# Redesigning a nanobody against ribosomal protein bL25

The target is the L25 domain-containing large ribosomal subunit protein bL25.

Target sequence: MSTKIAAELRSDFGKGAARQARRDEKIPAVIYGQGSEPVHVLLPARETTLAIRGQAAAELILDIEGTERKVVVKDIQRDPLKQIVEHLDLLVAA

Starting nanobody, numbered sequentially along the chain: DVQLVESGGGLVQPGGSLRLSCAASESFLSKYTNAWYRQGPGEQRELVAVIFSNGDTYYADSVKGRFTISRDNAKNMVYLLMSNLRPEDTAVYYCNRPFRSPWGQGTQVTVSS

Folding the sequences together gives this model.
Amino acid sequence: MSTKIAAELRSDFGKGAARQARRDEKIPAVIYGQGSEPVHVLLPARETTLAIRGQAAAELILDIEGTERKVVVKDIQRDPLKQIVEHLDLLVAA
Amino acid sequence: DVQLVESGGGLVQPGGSLRLSCAASESFLSKYTNAWYRQGPGEQRELVAVIFSNGDTYYADSVKGRFTISRDNAKNMVYLLMSNLRPEDTAVYYCNRPFRSPWGQGTQVTVSS
């Protein structure tokens, strides 16, 4: 069962941008396989964390500015001390 | 937090091979996705290859079957083996984790006769 999640395009990167995303309750993610360039998004932290809990290859449907795109979670970066998801790497699904 | 340094570029004839190297300043690469990108003259930077933490790979259609991404966790290195090179592969090649790394200087690959 695929979970639908609103995704926000992002252009800010690095440690400062990641900290700001965490303060805004967002998870930075990279989508590979959508054209020649990776797509960088922010995902809502609570909904995304729940959607990927206990799933090694969770499938998500992302709403990117009104366009839906099915993706598979490939890598999850977590802070084990804070128990938060810091970053996701996603691959476009067929 | 992590500095990635590219090397191994050079001038090569069409049909030739090169192996690019990506060195990390910190020992952590086995847990994370790593990717190679390239930017040709007057072009936007484009994804070339990805290696995920579980070892799965993804390749752009333009390089599939010719390029191989790999990782040596003991040496903290990611490689891009480029075979059967074509003039259109001419670009500056970057390895990167955009979330955690700034773009480096890259390494120039020039394929010309």

All structures and binding outcomes here come from computation, with nothing measured in the lab.

## Round 1: Y32F, T33S and F52G

The starting design is our first reference. In its CDR1, Tyr32 rests against the target's Gln77, while Thr33 touches the target's Tyr32 and hydrogen bonds to Asp75 and Asp89. In CDR2, Phe52 lies against the target's Tyr32 and Lys74.

The Y32F, T33S, F52G variant is predicted to lose much of its affinity. It cannot be placed reliably on the target. Removing the whole Phe52 side chain could leave a gap, but the three replacements cannot be judged separately.

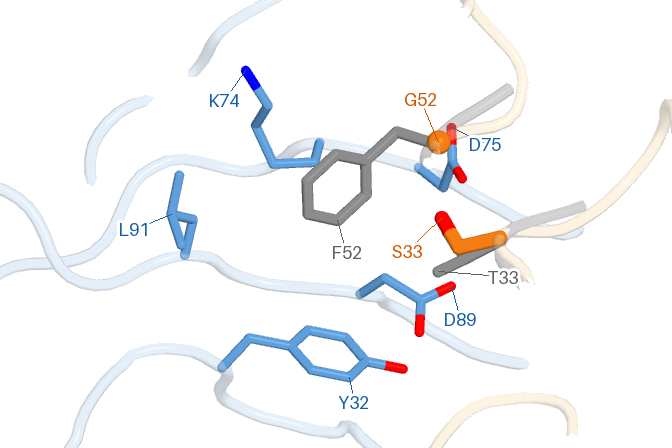
T33S and F52G laid onto the reference pose near the target's Tyr32, Lys74, Asp75 and Asp89, with old side chains gray, new ones orange and target residues blue. Dashes in these pictures mark polar contacts in a single prediction; some don't hold up in repeat predictions, and the text doesn't count them.

## Round 2: N54T

The binder's Asn54, in CDR2, has no lasting contact with the target.

The N54T change is predicted to be about neutral for binding, so the reference stays. Thr54 only grazes the target's Lys74, and the binder's Phe99 loses contact with Pro28. Position 54 is probably too peripheral for this swap to matter.

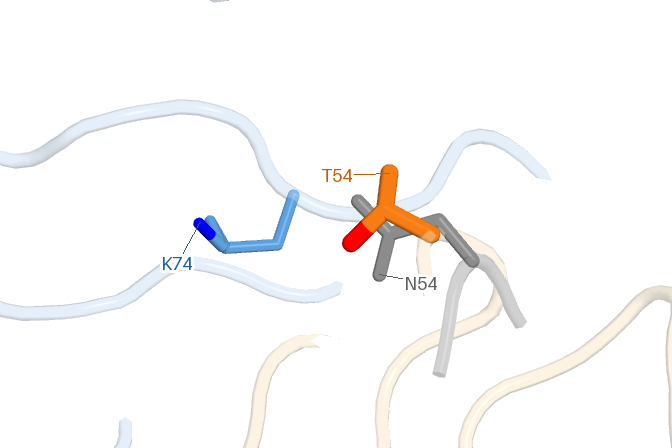
N54T beside the target's Lys74.

## Round 3: D56M

Asp56, also in the binder's CDR2, forms a salt bridge with the target's Lys74.

With D56M, the modelled association seems to deteriorate, and the replacement is dropped. No dependable binding pose emerges. Methionine is uncharged, so losing the partner for the lysine's positive charge is the likely cost.

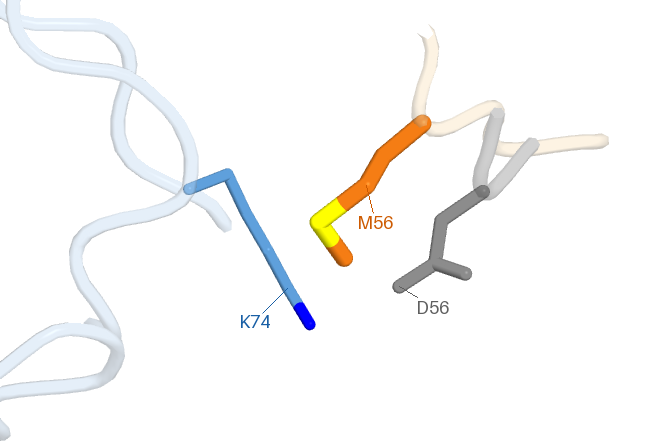
D56M beside the target's Lys74.

## Round 4: F52Y

This replacement adds a hydroxyl to the binder's Phe52, the ring that meets the target's Tyr32 and Lys74.

The F52Y variant shows sharply reduced binding in the prediction, and its position on the target is uncertain. The ring may sit too snugly to accept an extra polar group, which needs both room and a hydrogen bond partner. Phe52 stays.

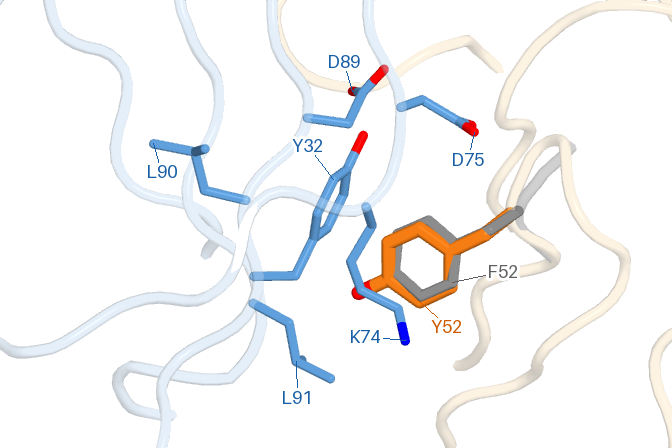
F52Y laid onto the reference pose among the target's Tyr32, Lys74, Asp75, Asp89 and Leu91.

## Round 5: Y58Q

The binder's Tyr58, in CDR2, lies against the target's Gly33 and Leu91.

Given Y58Q, the variant is expected to fall short of the reference in binding and is set aside. Its pose is unresolved. A flexible, polar glutamine is probably a poor substitute for a broad ring against a leucine and a stretch of backbone.

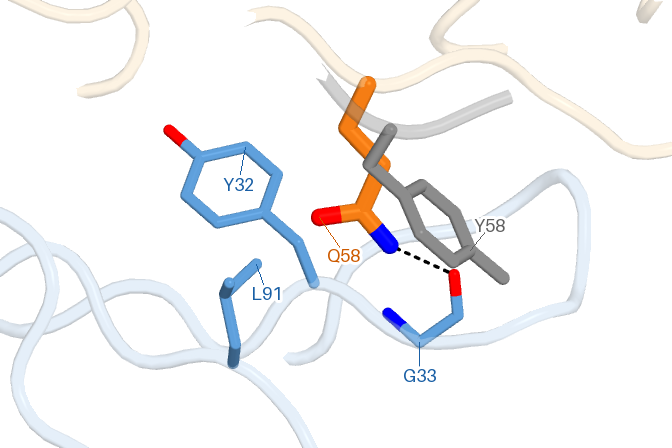
Y58Q near the target's Tyr32, Gly33 and Leu91.

## Round 6: Y32I, F52S and F99V

Three binder rings give way to smaller side chains. Tyr32 touches the target's Gln77, Phe52 touches its Tyr32 and Lys74, and Phe99 in CDR3 touches its Pro28 and His87.

Modelling Y32I, F52S and F99V suggests far poorer binding, so none is kept. The model finds no convincing arrangement for the complex. Lost packing is plausible, particularly given the sensitivity of position 52, though no single replacement can be blamed.

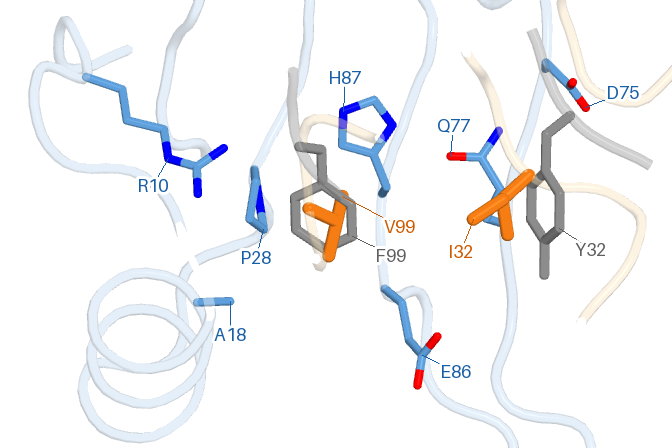
F99V and Y32I, with the target's Pro28, Gln77 and His87 among the residues shown.

## Round 7: F99H

Here only the binder's Phe99 changes, swapping the ring that meets the target's Pro28 and His87 for a smaller, more polar one.

The F99H variant is predicted to keep roughly the same affinity, and the reference is unchanged. His99 still rests on His87 but no longer reaches Pro28, which suggests that the proline contact contributes little.

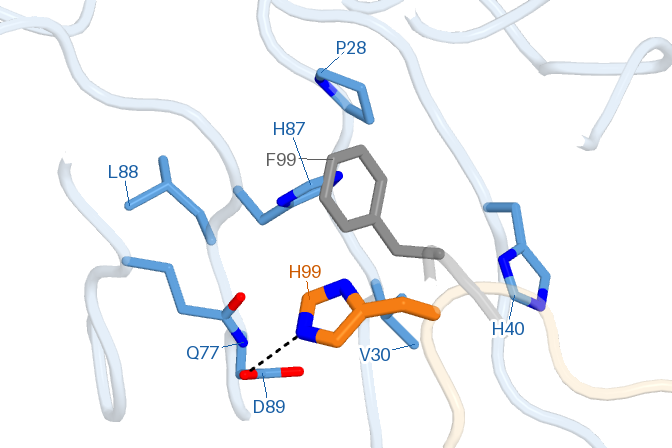
F99H near the target's Pro28, His40 and His87.

## Round 8: S53T, F99G and R100E

The binder's Ser53, in CDR2, hydrogen bonds to the target's Asp75 through both backbone and side chain. In CDR3, Phe99 touches Pro28 and His87, and Arg100 forms a salt bridge with the target's Glu86.

The combined S53T, F99G and R100E change is predicted to help binding greatly, and this variant becomes the reference. Thr53 preserves the bonds to Asp75 and adds close contact with Asp75 and Gln77. CDR3 finds different partners: the Gly99 backbone bonds to the target's Arg10, and Glu100 brushes Ala18 and Arg22.

Elsewhere, the binder's Thr33 trades a hydrogen bond to Asp75 for one to Gln77, its framework Leu47 shifts a backbone bond from Ser36 to Glu37, and its Tyr58 gains contact with the target's Tyr32. Threonine's extra methyl may improve the fit, while glycine and glutamate may let CDR3 settle beside a positively charged region. Their individual contributions are unknown.

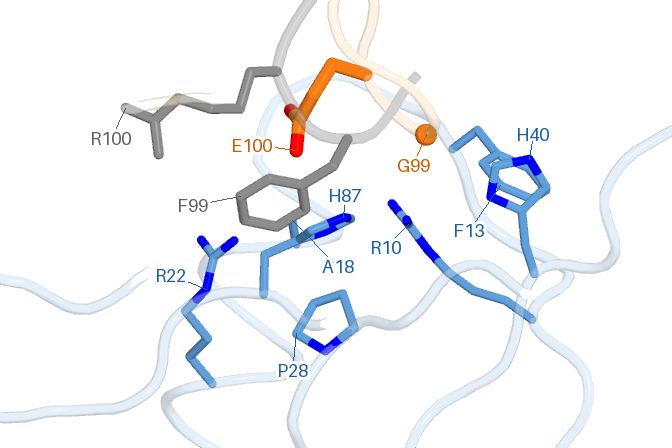
F99G and R100E near the target's Arg10, Ala18, Arg22, Pro28 and His87.

## Round 9: F52Y, G99V and S101K

In the new reference, the binder's Phe52 is surrounded by the target's Tyr32, Lys74, Asp75 and Asp89. Gly99 bonds to Arg10 through its backbone, and Ser101 in CDR3 skims the target's Gly14.

With F52Y, G99V and S101K, the computed association seems to deteriorate severely, and all three are discarded. There is no trustworthy pose to inspect. F52Y was damaging alone and could account for the result, so we learn little about Val99 or Lys101.

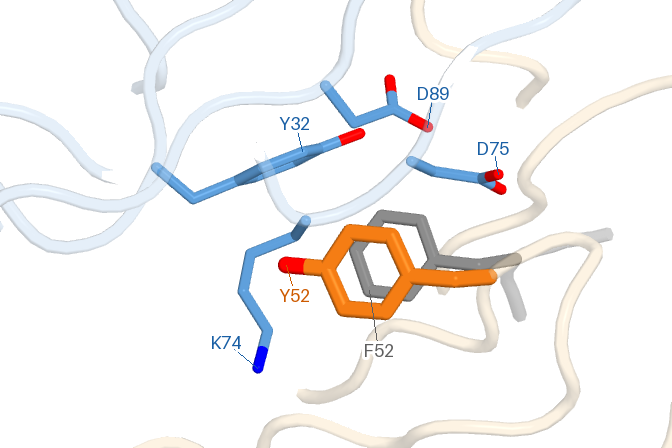
F52Y among the target's Tyr32, Lys74, Asp75 and Asp89.

## Round 10: F52D

This replacement puts a negative charge at the binder's position 52, where the ring touches the target's Tyr32, Lys74, Asp75 and Asp89.

The F52D variant shows greatly reduced binding in the model and is not kept. Asp52 makes a salt bridge with Lys74, but it also sits close to the like charge of Asp75 and loses the contacts with Tyr32 and Asp89. The binder's Tyr58 slips off Leu91, and new contacts elsewhere, including a bond from framework Tyr37 to the target's His40, do not compensate. Despite its charged rim, this site appears to prefer a nonpolar ring.

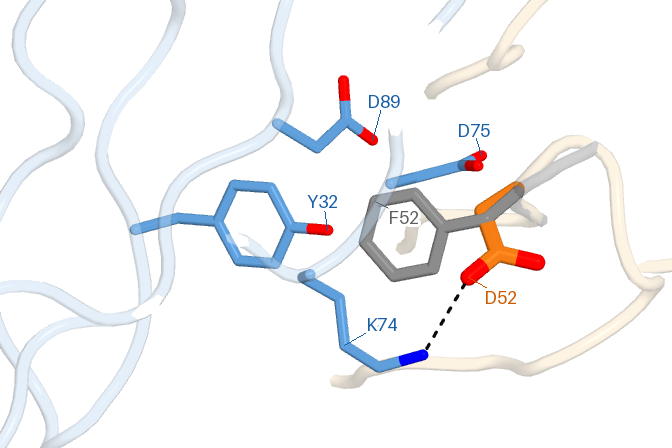
F52D among the target's Tyr32, Lys74, Asp75 and Asp89.

## Round 11: S101R

The binder's small Ser101 makes only glancing contact with the target's Gly14.

Given S101R, the variant is expected to surpass the reference in binding, and it takes over that role. Arg101 lies against the target's Phe13 and Gly14, and the binder's Glu100 gains a hydrogen bond to the backbone of Lys15. The Gly99 bond to Arg10 disappears, but so does an unfavorable approach between the binder's Arg97 and the target's Arg22. Arginine's length and flat tip probably let it cover a loop that serine could hardly reach.

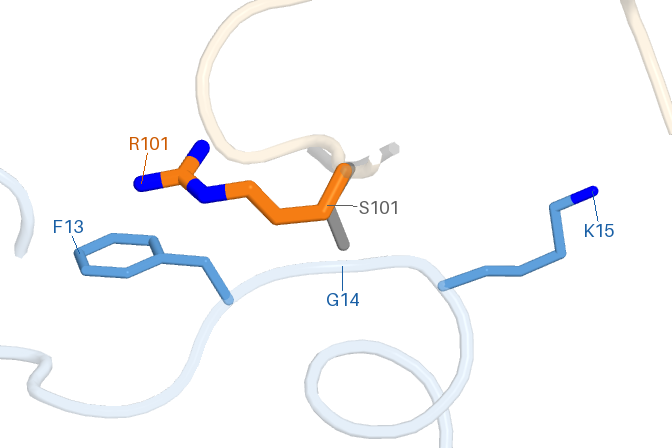
S101R beside the target's Phe13, Gly14 and Lys15.

## Round 12: F52N, N54L and D56V

All three positions are in the binder's CDR2. Phe52 fills its site beside the target's Tyr32, Asn54 grazes Lys74 and Asp75, and Asp56 both touches Lys74 and pairs with its charge.

Modelling F52N, N54L and D56V suggests much poorer binding, so the reference stands. The variant has no well-defined pose. Losing both the ring and the salt bridge is a likely explanation, while the effect of Leu54 remains hidden.

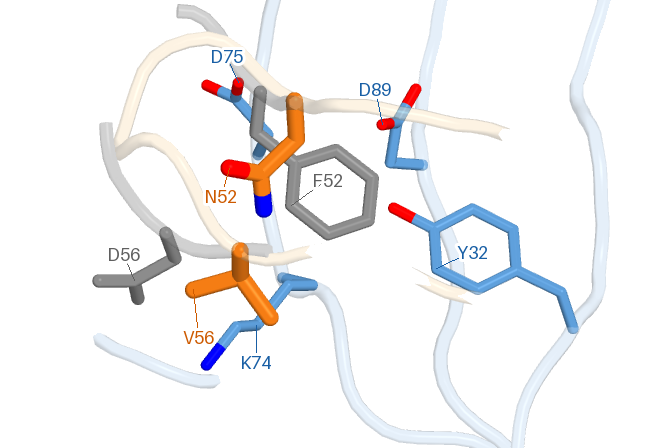
F52N and D56V near the target's Tyr32, Lys74, Asp75 and Asp89.

## Round 13: V50N

The binder's Val50, in CDR2, presses against the target's Tyr32.

The V50N variant is predicted to suffer a large loss of affinity and is dropped. Asn50 still touches Tyr32 and even hydrogen bonds to it, and the binder's Glu100 gains a salt bridge with Arg22, but its Tyr58 loses Leu91. An amide gives up favorable interactions with water when it is buried, and the new bond probably cannot repay that cost or replace valine's nonpolar fit.

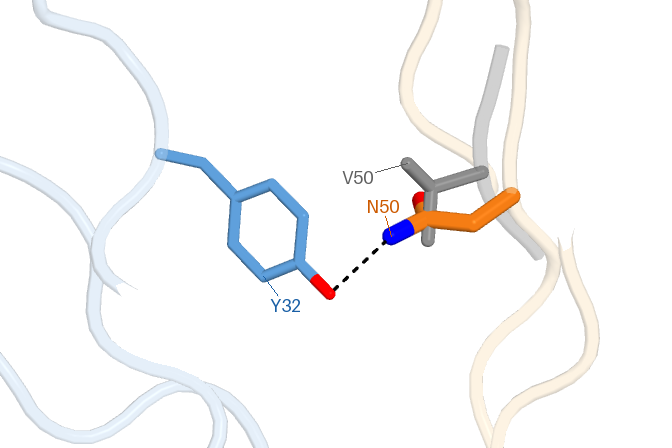
V50N against the target's Tyr32.

## Round 14: F52T, D56A and Y58Q

The binder's Phe52 and Asp56 both engage the target's Lys74. Its Tyr58 covers the target's Tyr32, Gly33 and Leu91 and hydrogen bonds to the Gly33 backbone.

The combined F52T, D56A and Y58Q change is predicted to hurt binding badly and is not carried forward. The model cannot settle on a pose. The result fits the earlier single replacements at these positions, although it cannot show how the loss is shared.

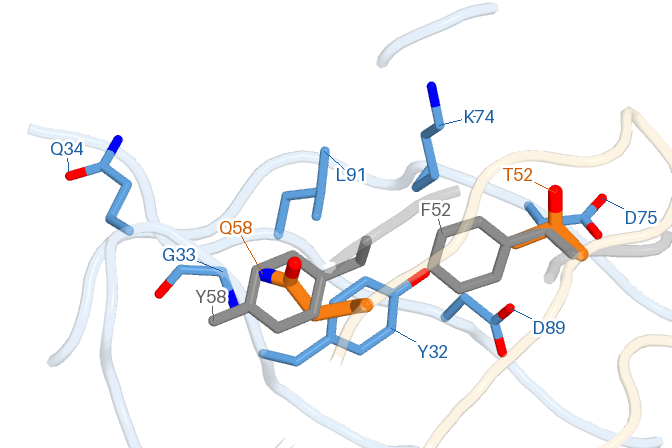
Y58Q and F52T near the target's Tyr32, Gly33, Lys74 and Leu91.

## Round 15: L29V

The binder's Leu29 sits in CDR1 and makes no steady contact with the target.

With L29V, the modelled association seems to improve, making this variant the reference. Val29 has no steady target contact either, so the contacts do not explain the gain. An indirect effect on the shape of CDR1 is possible.

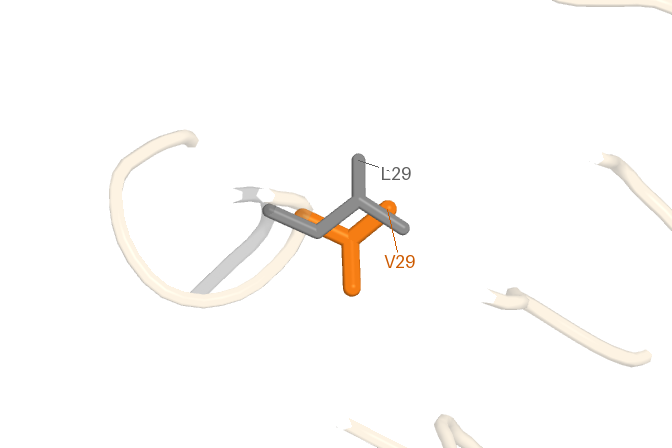
L29V in the binder, with no target residue close enough to be drawn.

## Round 16: E100W

The binder's Glu100 hydrogen bonds to the backbone of the target's Lys15, a helix residue.

The E100W variant shows much weaker predicted binding, so Glu100 stays. Trp100 finds no lasting partner on the target. A carboxylate is well suited to accepting a backbone hydrogen bond, whereas tryptophan cannot fill that role and apparently has no pocket to occupy here.

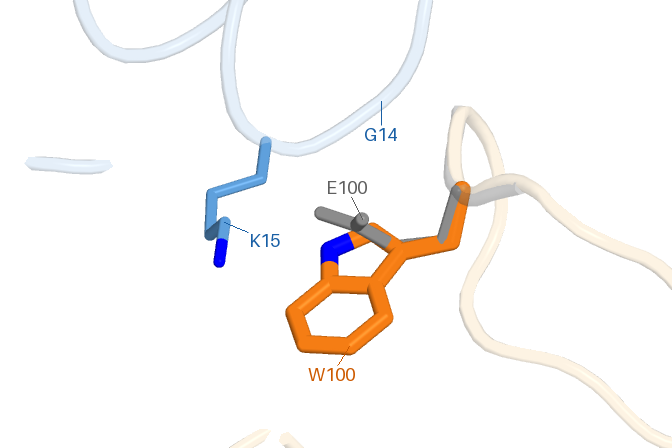
E100W near the target's Gly14 and Lys15.

## Round 17: Y58M

The binder's Tyr58 spans the target's Tyr32, Gly33 and Leu91, with a hydrogen bond to the Gly33 backbone.

Given Y58M, the variant is expected to bind less well than the reference and is set aside. Met58 keeps the contacts with Tyr32 and Leu91 but loses Gly33 and the hydrogen bond. Together with Y58Q, this suggests that neither a polar nor a greasy chain matches tyrosine's combination of ring and hydroxyl.

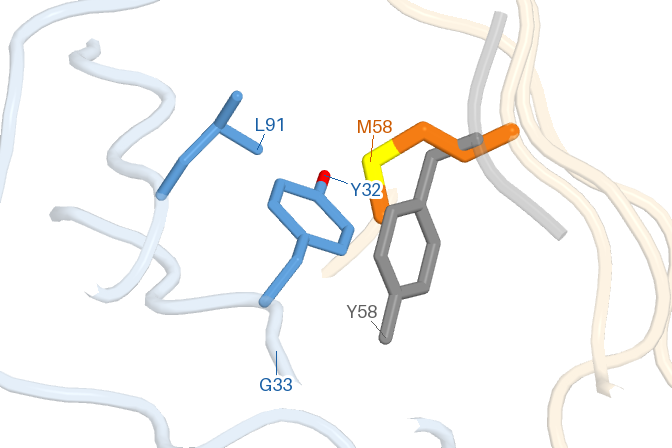
Y58M near the target's Tyr32, Gly33 and Leu91.

## The final design

The best design is the reference from round 15, carrying L29V, S53T, F99G, R100E and S101R. It is predicted to bind far better than the start, and its interface is modelled with confidence.

Final sequence: DVQLVESGGGLVQPGGSLRLSCAASESFVSKYTNAWYRQGPGEQRELVAVIFTNGDTYYADSVKGRFTISRDNAKNMVYLLMSNLRPEDTAVYYCNRPGERPWGQGTQVTVSS

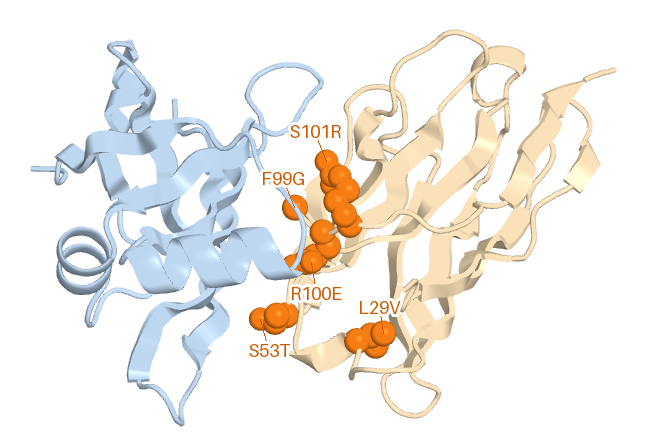
The final complex, with the target pale blue, the binder pale orange and side chains that differ from the start as orange spheres.

## What this target wants from a binder

The predictions favor close packing around the target's Tyr32, supplied by the binder's Leu47, Val50, Phe52 and Tyr58. Position 50 does better with nonpolar valine than with asparagine, and position 58 with a tyrosine that also bonds to the Gly33 backbone. Position 52 appears especially strict, since every variant that replaces its phenylalanine is predicted to bind far worse.

Beside this patch, the models favor polar partners for the target's strands. The binder's Asp56 supplies a negative charge for Lys74, Thr53 hydrogen bonds to Asp75, and Thr33 bonds to Gln77 and Asp89, though neither threonine is tested alone.

In CDR3, the favored arrangement follows the target from Phe13 to Lys15. The binder's Gly99 bonds backbone to backbone with Gly14, Glu100 accepts a bond from the Lys15 backbone, and the long Arg101 covers Phe13 and Gly14. Away from the interface, valine is preferred to leucine at binder position 29 for reasons that remain unclear.

The predictions argue against removing the charge at binder position 56, putting tryptophan at 100, or trading the nonpolar side chains at 50 and 52 for polar ones, even when the trade creates a new hydrogen bond or salt bridge.